Designing a minibinder for an archaeal PIN domain nuclease

The target is a PIN domain nuclease from Candidatus Bathyarchaeota archaeon.

Target sequence: MASKYLLDASALYPLILRFRERIFTASRRLAILDLTFYEVGNILWKQYTRGKIARLKEAAEAFEEILNSLEKLKAEDFTGILKTAASENLTFYDAAYIHTARKQQLTLVSADREILKKYPKAIPPEKVKI

Starting binder sequence: MDDFDDELSKKLSRKAIRAILIILAFGLESLANGDEFEFGGFKLDKEEIIEIFKELLSDLTDIAEDNEEDRELVNYVKEMFDEVVEKIKKKQ

Predicted complex (target, then binder):
Amino acid sequence: MASKYLLDASALYPLILRFRERIFTASRRLAILDLTFYEVGNILWKQYTRGKIARLKEAAEAFEEILNSLEKLKAEDFTGILKTAASENLTFYDAAYIHTARKQQLTLVSADREILKKYPKAIPPEKVKI
Amino acid sequence: MDDFDDELSKKLSRKAIRAILIILAFGLESLANGDEFEFGGFKLDKEEIIEIFKELLSDLTDIAEDNEEDRELVNYVKEMFDEVVEKIKKKQ
């Protein structure tokens, strides 16, 4: 049975580089959290306010198309996420991804070295198969 | 054969390719205006970017040739790519 992947914000860009337009045809195997929208939005906003990018509206629309094509899961179980964060010394946001991946039996995909170190079941984007 | 279904599929494919081009432009623009690109903890290696983006641009240029707006976008991405390459060469 084909694996289903949960992507954190760090995984999005390298997967787009790897799969390009095919990311839209693989969307049923790729999931994000509702949290991921806010993380990507903040990345774009910080890049813009720091003068790194000028075409904010176009970037926002393109990333929104990607995000809307993916399955969106809710990071529920507030106390479970906090327990995960406390027991494994994670930020609340990292714990939301890890806890959700465990509860829904998803493979977490992350390009964040600290997550990959702390959660060995996570895989880097280059190991995703779709 | 239903040509309408083929035309709709081509239109959806072009929309997806345009989104990917804009996302590539985002990364190149960030690198042109800074020293590194970071996305949620992902960092883009300067040497790898040249090889990856060159291949991506070549593939996407071939697909995006039918529409003036798409050609303008491809040209913008190429300009940003050239700027990033020149920036990397100057530091070497």
């Amino acid at each position: 049975m084909a694996s289903k992947y949960l992507l954190d914000a760090s995984a999005l860009y390298p997967l787009i580089l790897r799969f390009r337009e095919r990311i839209f045809t693989a969307s049923r195997r790729l999931a994000i959290l509702d949290l991921t929208f806010y993380e990507v939005g903040n990345i774009l906003w910080k890049q813009y306010t720091r003068g790194k990018i000028a075409r904010l509206k176009e970037a926002a629309e393109a990333f929104e198309e990607i995000l809307n094509s993916l399955e969106k899961l809710k990071a529920e179980d507030f106390t479970g996420i906090l327990k995960t964060a406390a027991s494994e010394n994670l930020t609340f946001y990292d714990a939301a991804y890890i806890h959700t991946a465990r509860k829904q039996q998803l493979t977490l995909v992350s390009a964040d070295r600290e997550i990959l170190k702390k959660y060995p079941k996570a895989i880097p984007p280059e190991k995703v198969k779709i | 054969m239903d040509d309408f279904d083929d035309e709709l599929s081509k239109k959806l494919s072009r929309k997806a390719i345009r989104a990917i081009l804009i996302i590539l432009a985002f990364g190149l623009e960030s690198l042109a205006n800074g020293d590194e690109f970071e996305f949620g903890g992902f960092k883009l290696d300067k040497e790898e970017i040249i090889e990856i983006f060159k291949e991506l641009l070549s593939d996407l240029t071939d697909i995006a040739e039918d529409n003036e707006e798409d050609r303008e976008l491809v040209n913008y991405v190429k300009e940003m790519f050239d700027e990033v390459v020149e920036k990397i060469k100057k530091k070497q």

All structures and binding effects here come from computation, not measurement.

1. Q: Which is predicted to bind more tightly, the K15R candidate or the starting design? A: Neither; they look equivalent. In the binder's first helix, lysine rests against the target's E65. Arginine keeps that contact and adds a salt bridge, which may be worth little because water competes for surface charges. K15 stays.

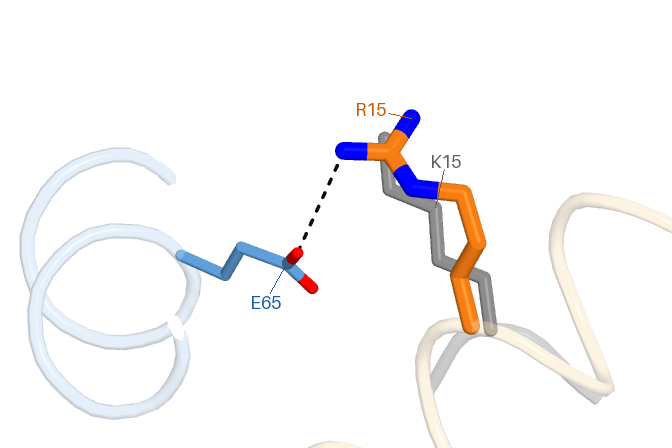
K15R beside the target's E65, with the old side chain gray, the new one orange and target residues blue. Dashes in these pictures mark polar contacts in a single prediction; some don't hold up in repeat predictions, and the text doesn't count them.

2. Q: Does F37Y outperform the best design so far? A: No, predicted binding is on par. This binder loop residue trades the target's Y13 for Q47, while the binder's L24 and L44 pick up Y13. The binder gains a backbone hydrogen bond to the target's K52, but loses one to Q47 and a salt bridge to R20. The changes seem to cancel, and F37 stays.

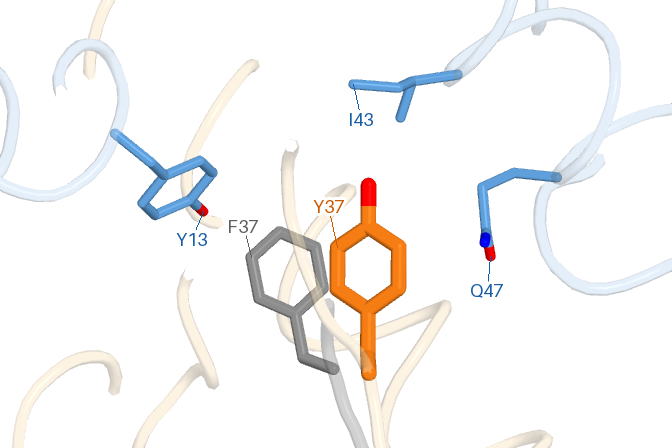
F37Y with the target's Y13, I43 and Q47.

3. Q: Is the D59H candidate worse at binding than the best design so far? A: No, it is predicted to be better. Aspartate, in the binder's second helix, forms a salt bridge with the target's R20. Histidine instead lies against both R20 and E21 and hydrogen-bonds to E21. A polar ring may suit this mixed-charge pair better than an acid that E21 could repel. D59H is carried forward.

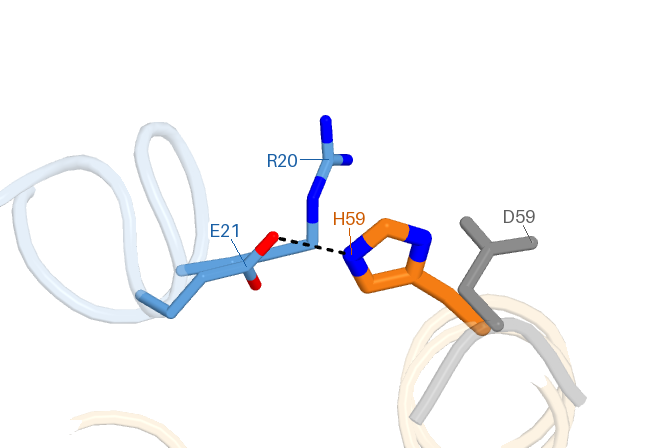
D59H with the target's R20 and E21.

4. Q: What's the verdict on F39M? A: Unfavorable, with much weaker predicted binding. The binder's loop residue F39 nestles among the target's Y13, V40, I43 and F63. Methionine touches the same four, so the contacts alone don't explain the drop. A flexible chain may fill this hydrophobic pocket less well than a flat ring. F39 stays.

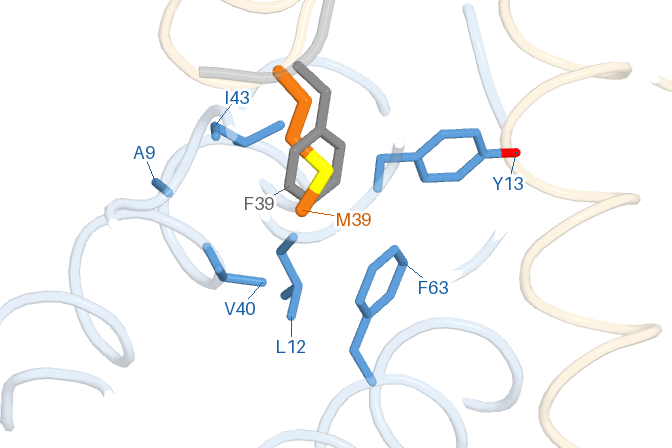
F39M among the target's Y13, V40, I43 and F63.

5. Q: Following F42D, how does the binder compare with the best design so far? A: It is predicted to bind far worse. Phenylalanine reaches from the binder's loop to the target's S10, Y13, P14, L17 and A111. Aspartate loses all five and only grazes the target's R113. A small charged group seems a poor match for this largely nonpolar patch, and the replacement is dropped.

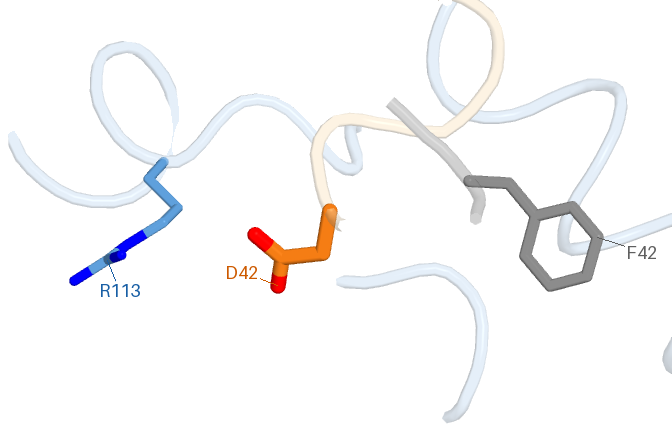
F42D and the target's R113, with the old binder laid onto the new pose.

6. Q: Does K15I do anything to binding? A: Yes, it greatly weakens predicted binding, and the model cannot place the binder with confidence. Lysine only brushes the target's E65 in the best design so far, so that contact hardly explains the loss. A branched, nonpolar residue may sit badly where lysine and arginine both fit. K15 stays.

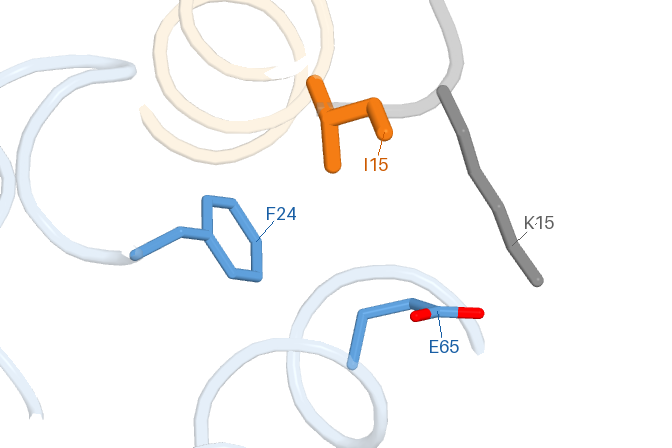
K15I near the target's F24 and E65, with the variant laid onto the earlier design's pose.

7. Q: Which is expected to bind more tightly, I63K or the best design so far? A: Neither has a clear edge. Isoleucine, in the binder's second helix, leans on the target's E21, which lysine scarcely reaches despite its opposite charge. Elsewhere, the binder's E72 gains a salt bridge to the target's R55, and the binder's I52 loses the target's L17. I63 stays.

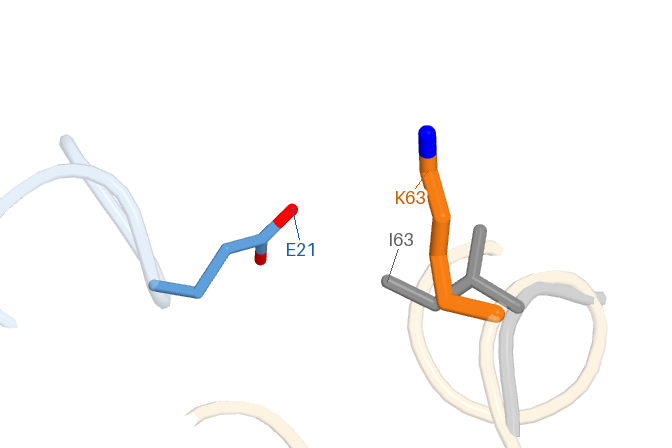
I63K beside the target's E21.

8. Q: Is it fair to say that F39L outperforms the best design so far? A: No, it is predicted to underperform badly. Leucine keeps the target's Y13 and I43 but loses V40 and F63, which phenylalanine reaches. As with methionine, being hydrophobic seems insufficient for this pocket. F39 stays.

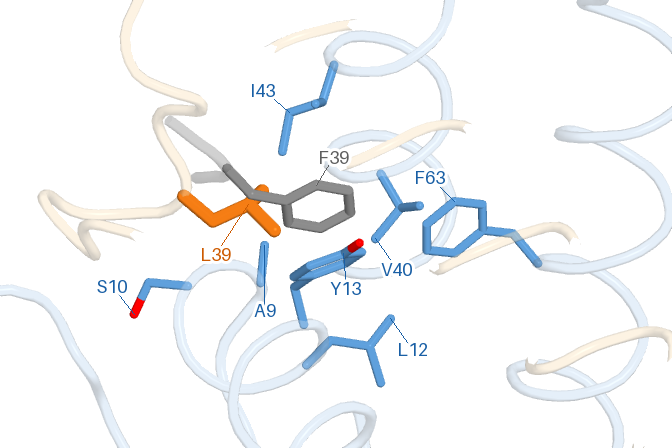
F39L among the target's Y13, V40, I43 and F63.

9. Q: Is the F53K candidate a worse binder than the best design so far? A: Yes, it is predicted to be worse. Phenylalanine in the binder's second helix covers the target's L17, whereas lysine makes no lasting contact with the target. The likely cost is a lost nonpolar partner for that leucine. F53 stays.

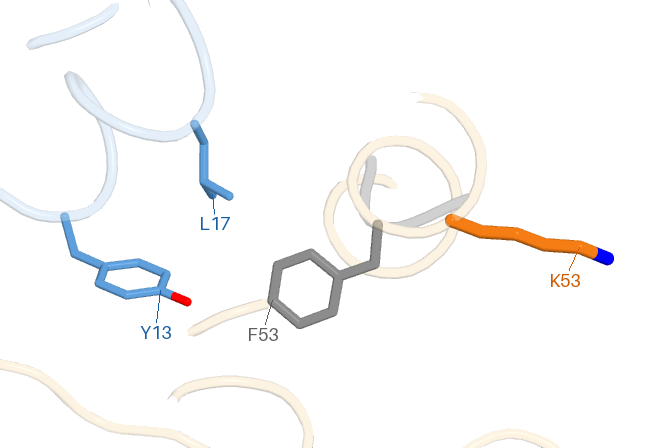
F53K near the target's Y13 and L17.

10. Q: What's the verdict on I20D? A: Strongly unfavorable for predicted binding. In the binder's first helix, isoleucine lies against the target's R20 and E21. Aspartate touches I16 and R20 instead, without forming a salt bridge. It probably pays for burying a charge near E21 while offering less nonpolar surface. I20 stays.

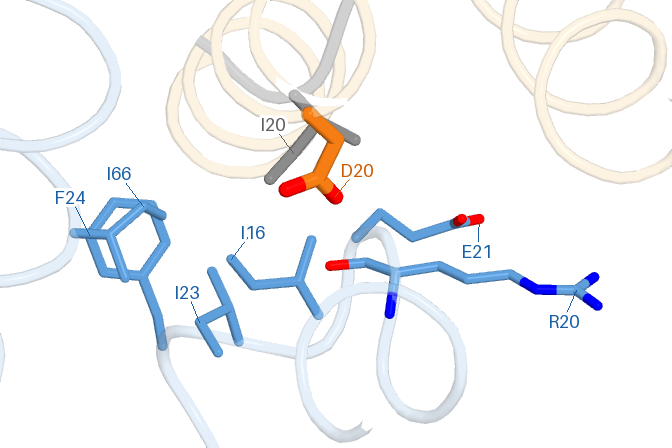
I20D with the target's I16, R20 and E21.

11. Q: After F39W, how does the binder compare with the best design so far? A: It is expected to bind comparably. Tryptophan keeps the target's Y13, V40, I43 and F63, adds S10 and L12, and hydrogen-bonds to the backbone of A9. The binder's E29 and I49 also gain contacts. The pocket seems to accept a larger aromatic ring without rewarding it, so F39 stays.

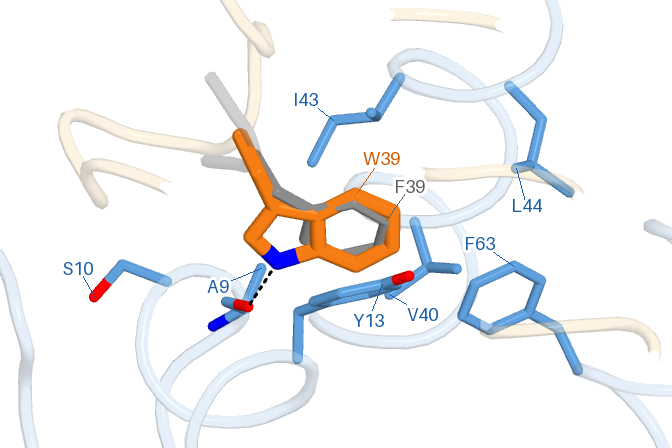
F39W with the target's A9, S10, Y13, V40, I43 and F63.

12. Q: Does F39K affect binding at all? A: Yes, predicted binding is much weaker. Lysine abandons phenylalanine's hydrophobic pocket and forms salt bridges with the target's D94 and D112, while the binder's I49 gains the target's L17. These contacts apparently cannot replace a well-seated aromatic ring. F39 stays.

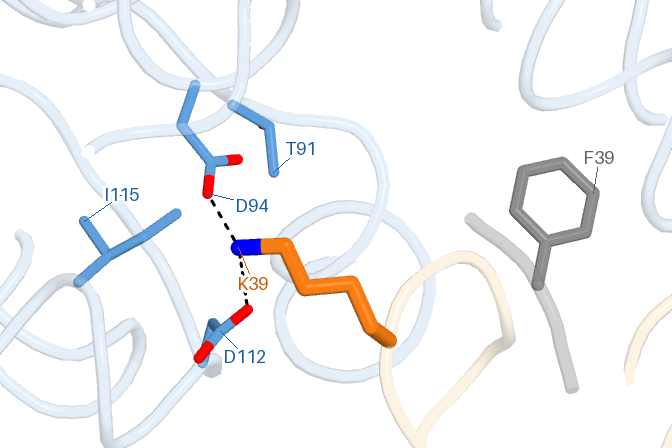
F39K with the target's D94 and D112, with the old binder laid onto the new pose.

13. Q: Which should bind more tightly, G40W or the best design so far? A: The best design so far, by a wide predicted margin. The binder's loop glycine just skims the target's A9, S10 and I43. Tryptophan reaches Y13, I43 and F63, already partners of the binder's F39, which loses the target's V40. The binder also gains a hydrogen bond to Q47 and loses a contact with L17. The two rings may compete for one pocket, or the loop may need glycine's flexibility. G40 stays.

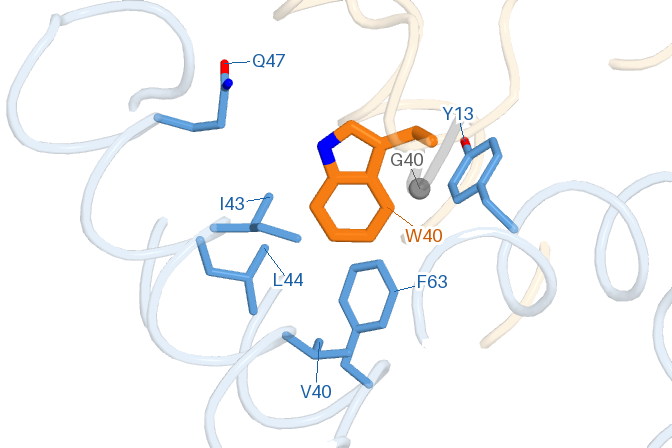
G40W with the target's Y13, V40, I43 and F63, with the old binder laid onto the new pose.

14. Q: Does F42Y outperform the best design so far? A: Yes, it is predicted to bind better. Tyrosine keeps the same target partners as phenylalanine: S10, Y13, P14, L17 and A111. Elsewhere, the binder's E83 gains a salt bridge to the target's R55. Retaining the ring probably preserves the fit, but the local contacts don't explain the gain. F42Y is carried forward.

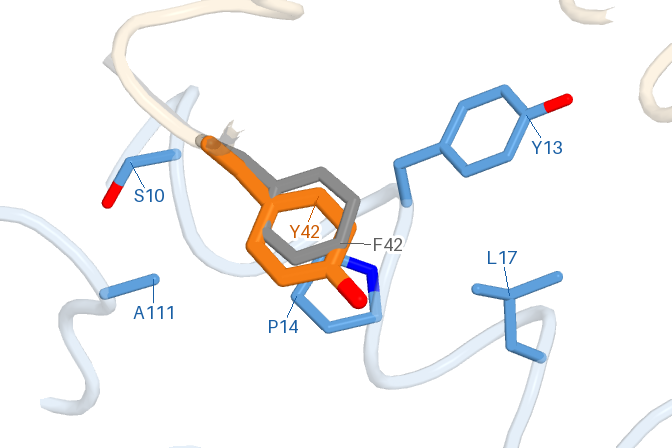
F42Y with the target's S10, Y13, P14, L17 and A111.

15. Q: Is L24Y worse at binding than the best design so far? A: Yes, the prediction is worse. Leucine in the binder's first helix touches the target's Y13, while tyrosine meets L17 instead. Elsewhere, the binder gains contacts with the target's Y13, F24 and E65, but loses I16, A59 and a hydrogen bond to K52. The bulkier ring may unsettle the helix's fit. L24 stays.

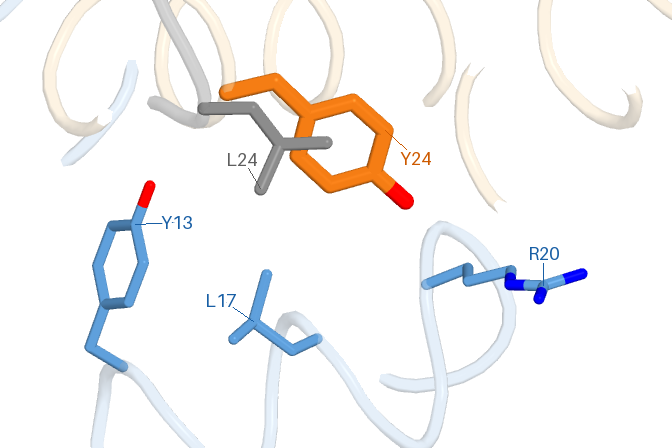
L24Y with the target's Y13, L17 and R20.

16. Q: What's the verdict on A19R? A: Unfavorable, with weaker predicted binding. Alanine in the binder's first helix faces the target's A62. Arginine keeps that contact and adds a salt bridge to E65, but the binder's N33 loses its backbone hydrogen bond to the target's K52. Such a close approach between helices may favor a small side chain. A19 stays.

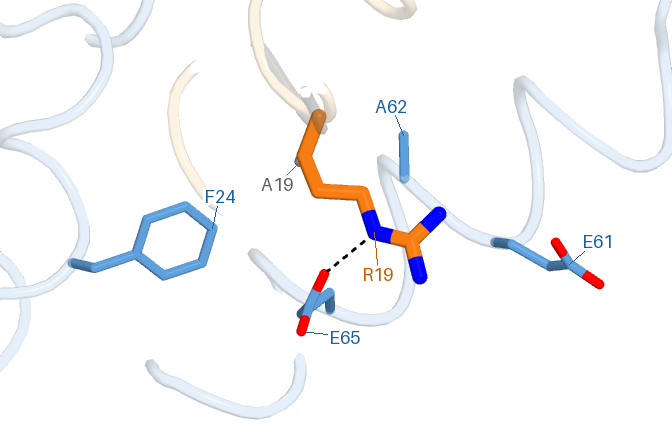
A19R with the target's A62 and E65.

17. Q: With K15R, how does the binder compare with the best design so far, which now carries D59H and F42Y? A: It is predicted to bind comparably. Arginine turns lysine's glancing contact with the target's E65 into a salt bridge, again with no clear benefit. K15 stays.

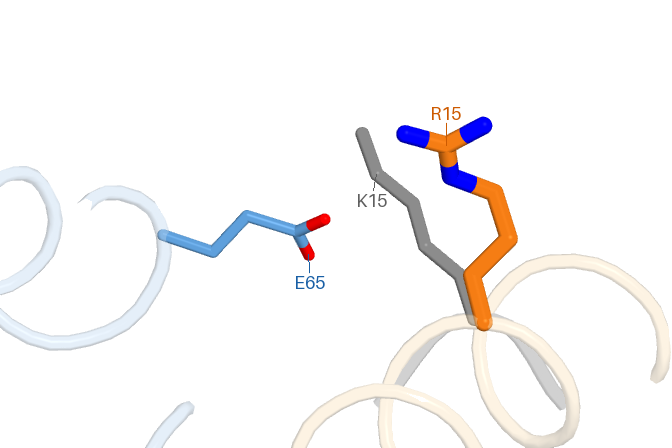
K15R beside the target's E65.

The best design overall carries D59H and F42Y, and is predicted to bind better than the start, with a confidently modelled interface.

Final binder sequence: MDDFDDELSKKLSRKAIRAILIILAFGLESLANGDEFEFGGYKLDKEEIIEIFKELLSHLTDIAEDNEEDRELVNYVKEMFDEVVEKIKKKQ

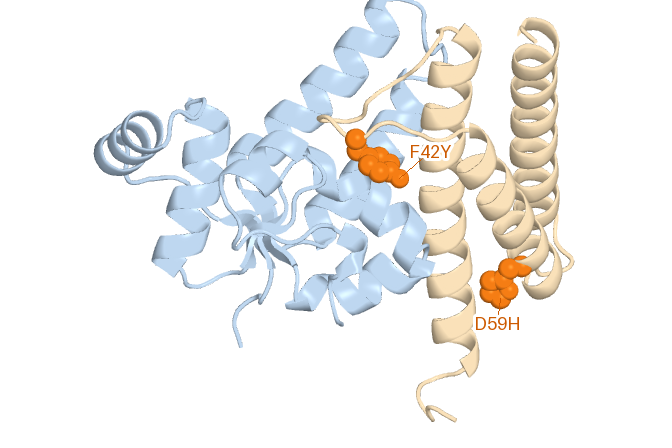
The whole final complex, with the target pale blue, the binder pale orange and the side chains that differ from the start as orange spheres.

So what does this target want? The predictions favor two aromatic anchors in the binder's loop. Position 39 needs phenylalanine or tryptophan for the pocket formed by the target's Y13, V40, I43 and F63. Position 42 does best with tyrosine, of the residues tried, against the target's patch around P14 and L17. Between them, position 40 is best left as glycine.

Along the binder's first helix, the predictions favor a small A19, nonpolar I20 and L24, and lysine or arginine at 15. The binder's I23 and F26 also make broad hydrophobic contacts, though neither was varied. In its second helix, phenylalanine is preferred to lysine at 53, and histidine to aspartate at 59, although H59 is not among the final model's main contacts.

The predictions argue against charges at the binder's nonpolar contact positions, non-aromatic residues at 39, isoleucine at 15, and extra bulk at 19, 24 or 40. A new salt bridge is no guarantee either: those reaching the target's E65, D94 and D112 bring no predicted gain.